# Side-chain preferences of a minibinder against ribosomal protein uS8

A leucine at the end of a methionine–asparagine–glycine–leucine loop segment marks the site studied here on small ribosomal subunit protein uS8 of Burkholderia cenocepacia. The starting design, a helical minibinder of 94 residues, gathers three tyrosines around it. All structures and binding effects described here come from computational prediction, and none has been measured.

Target sequence: MSMSDPIADMLTRIRNAQMVEKVSVAMPSSKVKVAIAQVLKDEGYIDDFAVKAEGAKSELNIALKYYAGRPVIERLERVSKPGLRVYRGRNDIPQVMNGLGVAIVSTPKGVMTDRKARATGVGGEVICYVA

Starting binder sequence: SEEDERQQDRLMAEAERRSRELIRRYLPEGASPEAYIEFFREMYRLYYELKKANAGVRARLRKLMRGHYRELLREAKGDAKLADYIRAHLKRVE

Folding the sequences together gives this model.
Amino acid sequence: MSMSDPIADMLTRIRNAQMVEKVSVAMPSSKVKVAIAQVLKDEGYIDDFAVKAEGAKSELNIALKYYAGRPVIERLERVSKPGLRVYRGRNDIPQVMNGLGVAIVSTPKGVMTDRKARATGVGGEVICYVA
Amino acid sequence: SEEDERQQDRLMAEAERRSRELIRRYLPEGASPEAYIEFFREMYRLYYELKKANAGVRARLRKLMRGHYRELLREAKGDAKLADYIRAHLKRVE
Repeated sequence: MSMSDPIADMLTRIRNAQMVEKVSVAMPSSKVKVAIAQVLKDEGYIDDFAVKAEGAKSELNIALKYYAGRPVIERLERVSKPGLRVYRGRNDIPQVMNGLGVAIVSTPKGVMTDRKARATGVGGEVICYVA
Repeated sequence: SEEDERQQDRLMAEAERRSRELIRRYLPEGASPEAYIEFFREMYRLYYELKKANAGVRARLRKLMRGHYRELLREAKGDAKLADYIRAHLKRVE
């Protein structure tokens, strides 16, 4: 099966799992997916994540976060895509929801939030918006 | 400019009054989880409104919100789910 955008697949799996109030969601693991999950955890959007061996492959499991039965993640939008990459310099990284959300940015110094990227003085590829 | 700074001070005085009213209205003792959800939504509407009026208040508004959220977090002692929810909102206004 061709997977042209594994990150878009990750975000769709999270959105779909939240729509039906699942406790967790699983997907094939990758370094970039784990880095995104780490940012989501650090920013308080998910409860936790873990990588487990499932036979010959690794699986990423994300524990979804809810409050009063509602998903904490309200928006999750893919930005840079294989067919149309989006790069921003350190001064051009957009603010999400007037600074109340985050952009997850892939930089030479790692995957991080827009705030951390600006503070570090780096730009990069804008992966997604989270609010 | 002096005029811009005076406008910012007026907007911040308004933010203080309206944020305290939101706390009184939504978060009396024994407030439900749904009340906290609505409180944070109303706080962000206030933030958007005042920032739209003068973008220069952004940092001051976030500091005010952090102050309120830290106090709410202290009061949420013994309610792990509520405390975690408030911590997520603190992250939003860092």

Each round makes one substitution in the binder and compares the result with the current lead, the best design up to that point.

(1) Asp84Tyr, in helix 4, is predicted to be damaging. The aspartate forms a salt bridge with target Lys65, although it also lies near the like charge of target Asp47. With tyrosine, the binder cannot be placed reliably, so loss of the charge pair is only a plausible cause. Asp84 stays.

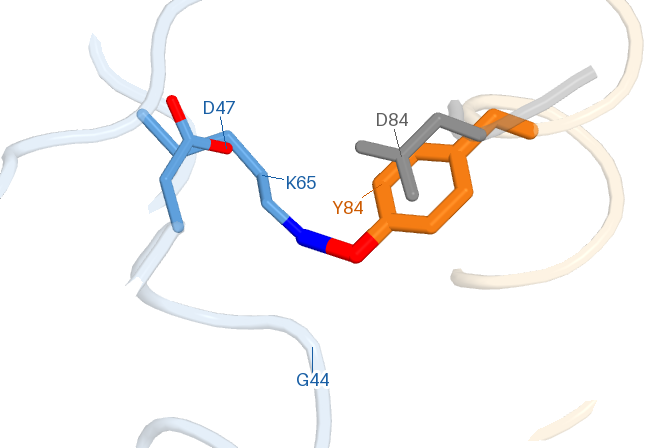
Asp84Tyr beside target Gly44, Asp47 and Lys65, with the old side chain in gray, the new one in orange and target residues in blue. In every panel, a dashed line is a polar contact in that particular model; only those that persist from model to model count as bonds in the text.

(2) Tyr44Lys, in helix 2, is predicted to be advantageous and enters the current lead. Both side chains rest against target Leu100, lysine presumably through its methylene groups. Binder Tyr47 gains packing with target Asn98, while binder Ala88 loosens from target Gly44. A slimmer residue may let its neighbors settle against the loop, though the contacts do not establish this.

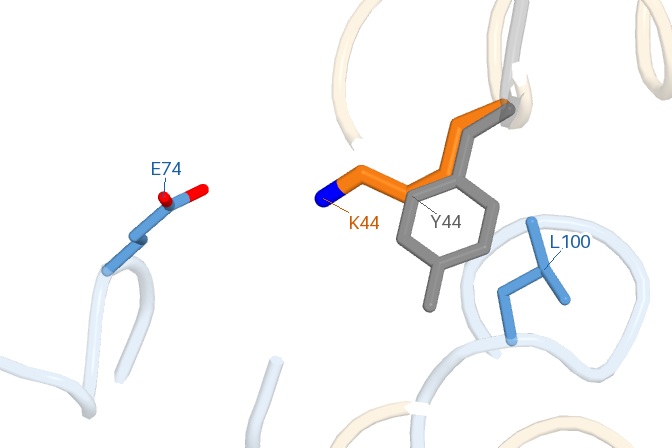
Tyr44Lys with target Glu74 and Leu100.

(3) The prediction for Arg62Met, in helix 3, is that it is tolerated without gain. Arginine hydrogen-bonds to the backbone of target Gly99 but sits near the positive charge of target Arg115. Methionine gives up both the bond and the repulsion to lie against target Gly99 and Leu100. These effects appear to cancel, and Arg62 is retained.

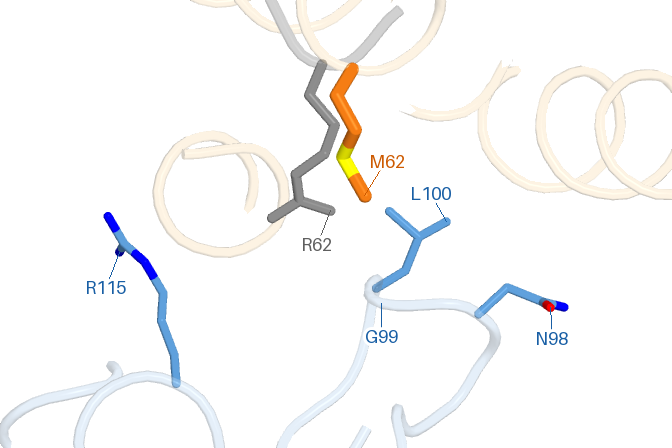
Arg62Met near target Asn98, Gly99, Leu100 and Arg115.

(4) Tyr48Ala is predicted to be severely damaging and is set aside. In the current lead, this helix 2 tyrosine covers target Met97, Asn98 and Leu100. The alanine variant yields no trustworthy model of the complex, but a methyl group is probably too short to cover that stretch of loop.

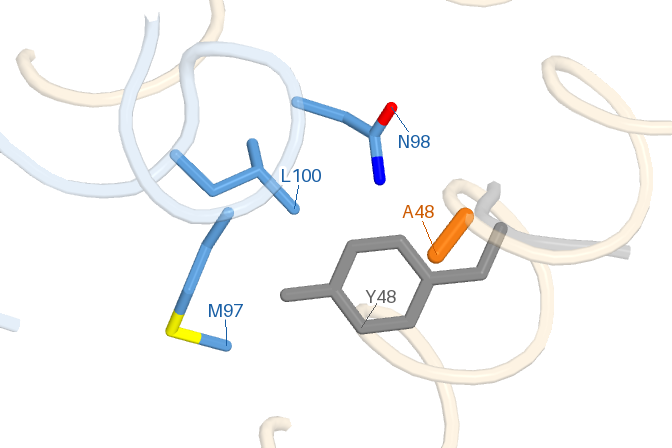
Tyr48Ala facing target Met97, Asn98 and Leu100.

(5) A damaging effect is also predicted for the adjacent Tyr47Ile. The tyrosine hydrogen-bonds to the backbone of target Asn98 and packs against that residue and target Leu100. How the variant would sit is uncertain, but isoleucine has neither the hydroxyl nor the reach of the ring, and either loss could matter. Tyr47 is kept.

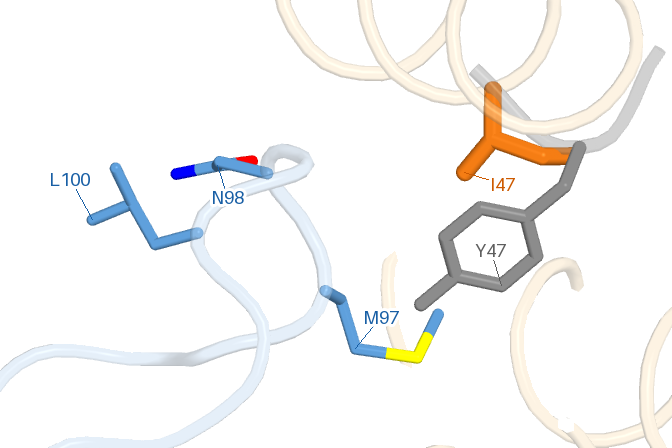
Tyr47Ile alongside target Met97, Asn98 and Leu100.

(6) Tyr48Leu is predicted to be advantageous and is carried forward. Leucine keeps the contacts with target Met97 and Asn98 but not Leu100, and binder Asp84 is no longer close to target Asp47. Taken with the alanine result, this suggests that the loop needs substantial nonpolar cover here but accommodates an aliphatic group more easily than a long phenolic one.

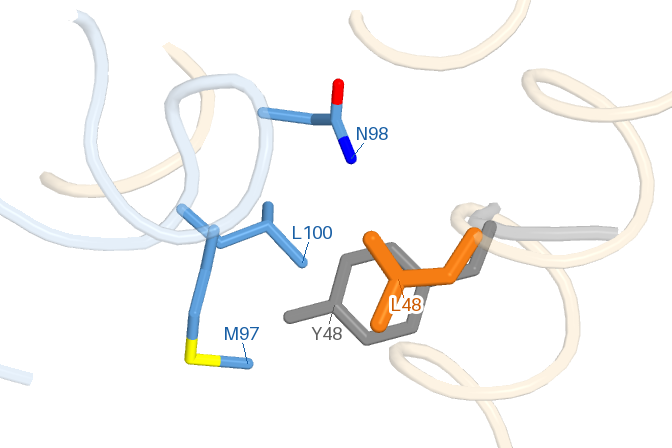
Tyr48Leu with target Met97, Asn98 and Leu100.

(7) In helix 4, Ala88Phe is predicted to be strongly advantageous, and it joins the current lead. Alanine only grazes target Gly44, whereas phenylalanine lies against target Gly44, Tyr45 and Val72. Glycine has no side chain, so it probably leaves a shallow surface that a flat ring can occupy. Binder Leu48 also reaches target Leu100, and binder Lys81 gains a hydrogen bond to the backbone of target Tyr66, which suggests closer seating across the interface.

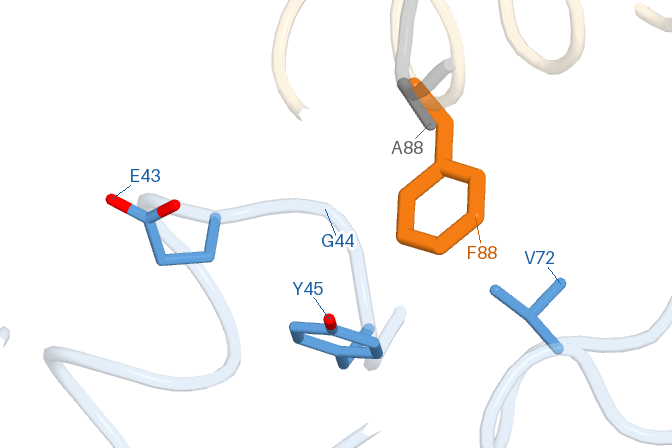
Ala88Phe among target Glu43, Gly44, Tyr45 and Val72.

(8) Glu94Gly, at the binder's C terminus, is predicted to be neutral. The glutamate uses its backbone to hydrogen-bond with target Arg115, while glycine makes only marginal contact there, and binder Arg92 loses its hydrogen bond to target Tyr45. Neither bond seems decisive in this setting. The current lead is unchanged.

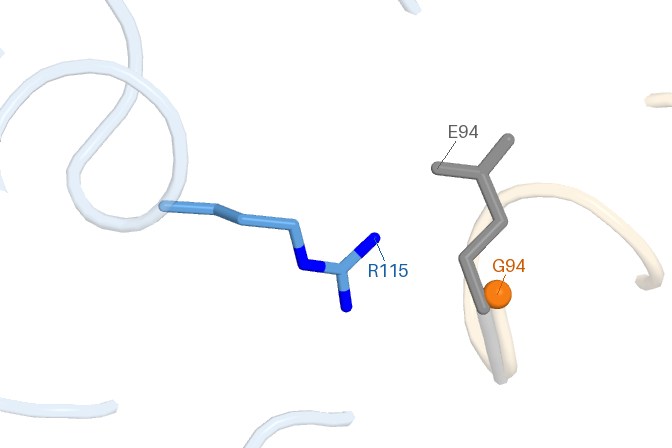
Glu94Gly next to target Arg115.

(9) Lys44Ile is predicted to be tolerated, with no advantage that would displace lysine. Either residue packs against target Leu100. Binder Arg92 gains a hydrogen bond to that leucine's backbone, while binder Leu48 loses contact with target Met97 and Leu100. Since an uncharged residue serves about equally well, the gain in round 2 more likely reflects removal of the tyrosine ring than addition of a charge.

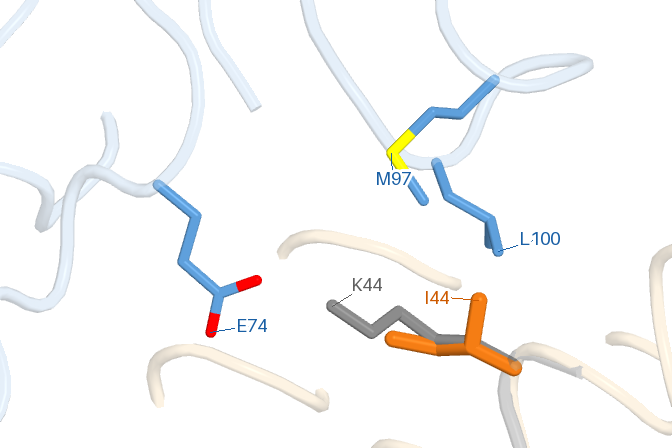
Lys44Ile with target Glu74, Met97 and Leu100.

(10) Little change is predicted for Leu48Ile, so leucine remains. The isomer keeps target Asn98 and Leu100 but loses target Met97, which binder Lys44 now touches. Binder Lys51 also stops packing against target Asn98. Position 48 thus appears to depend more on a medium-sized hydrophobic group than on where it branches.

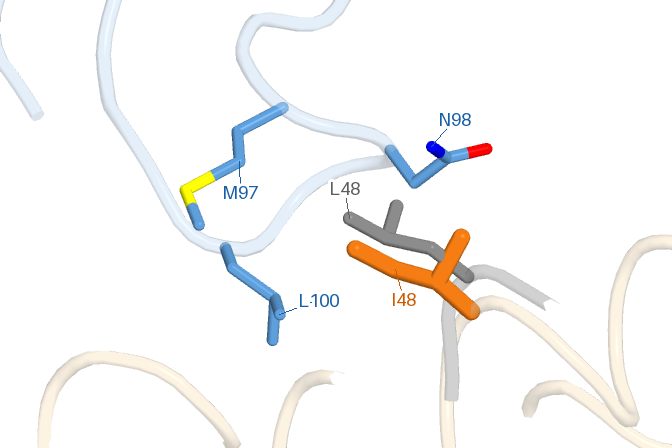
Leu48Ile opposite target Met97, Asn98 and Leu100.

(11) Pro33Gly, early in helix 2, is predicted to be tolerated but is not adopted. The proline ring rests on target Tyr67, whereas glycine merely brushes target Tyr67 and Ala68. The lost packing may be dispensable because binder Ile37 and Tyr85 also contact that tyrosine.

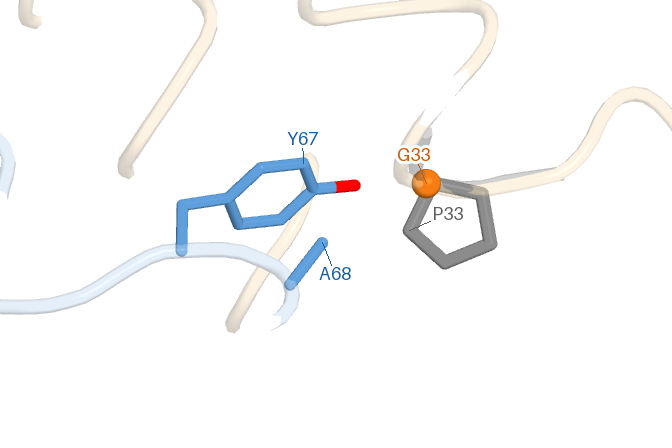
Pro33Gly beside target Tyr67 and Ala68.

(12) Phe88Met is predicted to be damaging. Methionine still meets target Gly44 and Val72 but no longer packs against target Tyr45. Binder Arg92 loses its hydrogen bond to the same tyrosine, and binder Leu48 parts from target Leu100. A flexible nonpolar chain apparently cannot replace the broad face of the ring, and phenylalanine stays.

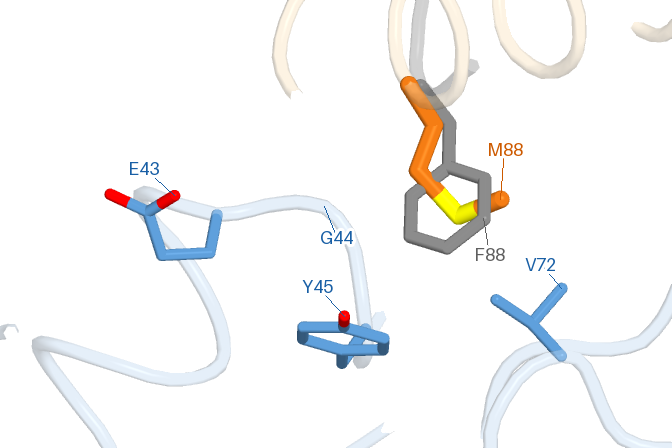
Phe88Met with target Glu43, Gly44, Tyr45 and Val72.

(13) The prediction for Phe88His is likewise damaging, leaving the current lead in place. Histidine preserves packing with target Tyr45 and Val72 and adds hydrogen bonds to the backbone of target Glu43 and Gly44. However, binder Leu48 and Arg92 lose the same contacts as in round 12. Burying a polar ring means stripping water from it, a cost that the new bonds may not repay.

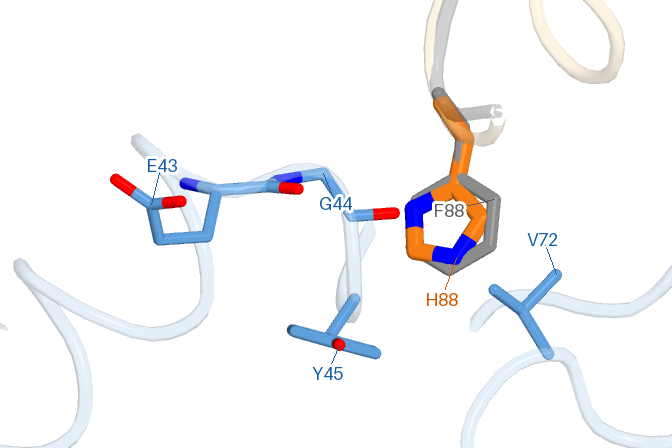
Phe88His among target Glu43, Gly44, Tyr45 and Val72.

(14) Arg58Asn, in helix 3, is predicted to make little difference, and arginine is kept. Its hydrogen bond to target Gln95 disappears with the shorter asparagine, which finds no consistent partner on the target. Binder Lys51 gains a bond to the backbone of target Asn98, while binder Tyr47 loses packing there. The original bond is probably either minor or compensated.

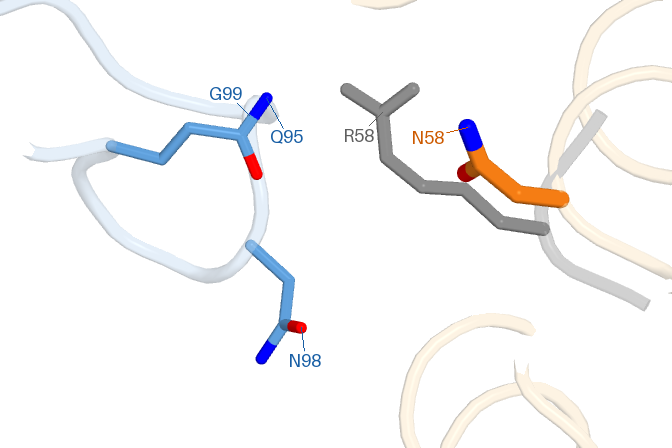
Arg58Asn near target Gln95, Asn98 and Gly99.

(15) Ile37Val, in helix 2, is predicted to be tolerated and does not alter the current lead. Valine is one carbon smaller but maintains contact with target Tyr67 and Arg70, and binder Pro33 gains packing with target Ala68. Either β-branched residue seems adequate for this surface.

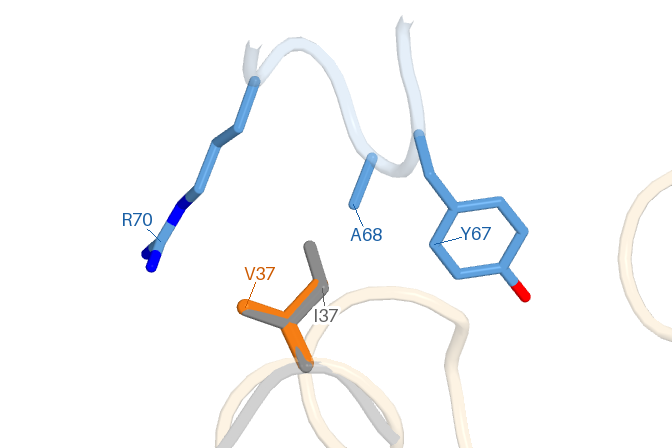
Ile37Val with target Tyr67, Ala68 and Arg70.

(16) Arg92Tyr, in helix 4, is predicted to be damaging, so arginine remains. Arginine forms a salt bridge with target Glu43, hydrogen-bonds to its backbone and to target Tyr45, and packs against target Tyr45 and Leu100. Tyrosine keeps the backbone bond and extends the packing to target Val102, but trades the salt bridge for a hydrogen bond and loses the bond to target Tyr45. Elsewhere, binder Lys44 and Arg58 gain contacts, while binder Leu48, Arg62 and Lys81 lose some. The added packing seemingly fails to offset the missing charge pair and these wider shifts.

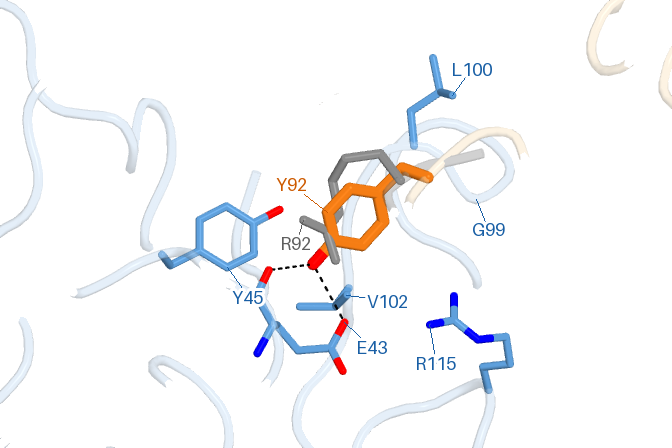
Arg92Tyr with target Glu43, Tyr45, Gly99, Leu100, Val102 and Arg115.

The best design overall carries Tyr44Lys, Tyr48Leu and Ala88Phe. It is predicted to bind far better than the starting design, and its interface is modelled with confidence.

Final binder sequence: SEEDERQQDRLMAEAERRSRELIRRYLPEGASPEAYIEFFREMKRLYLELKKANAGVRARLRKLMRGHYRELLREAKGDAKLADYIRFHLKRVE

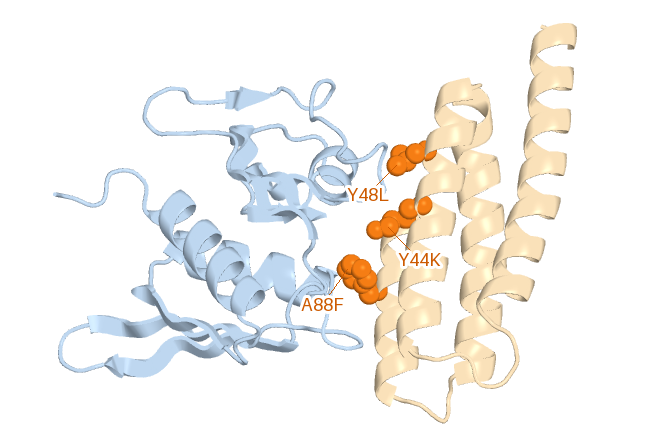
The final complex, with the target in pale blue, the binder in pale orange and the side chains that differ from the start as orange spheres.

The predictions favor a binder that engages two main patches. Over target Gly44, Tyr45 and Val72, they prefer a nonpolar aromatic ring at binder position 88, where phenylalanine outperforms alanine, methionine and histidine. Charged binder residues flank this ring, with Asp84 paired to target Lys65 and Arg92 to target Glu43, and tyrosine is disfavored in place of either.

Along the target loop from Met97 to Leu100, the predictions favor a tyrosine at binder position 47 that can both pack and bond to the backbone, leucine or isoleucine at 48, and lysine or isoleucine at 44. Binder positions 33, 37, 58, 62 and 94 appear more permissive, although each is tested with only one substitution. The choices to avoid against this loop, on the computed evidence, are isoleucine at 47, a bulky tyrosine at 44 or 48 and, above all, a side chain as small as alanine at 48.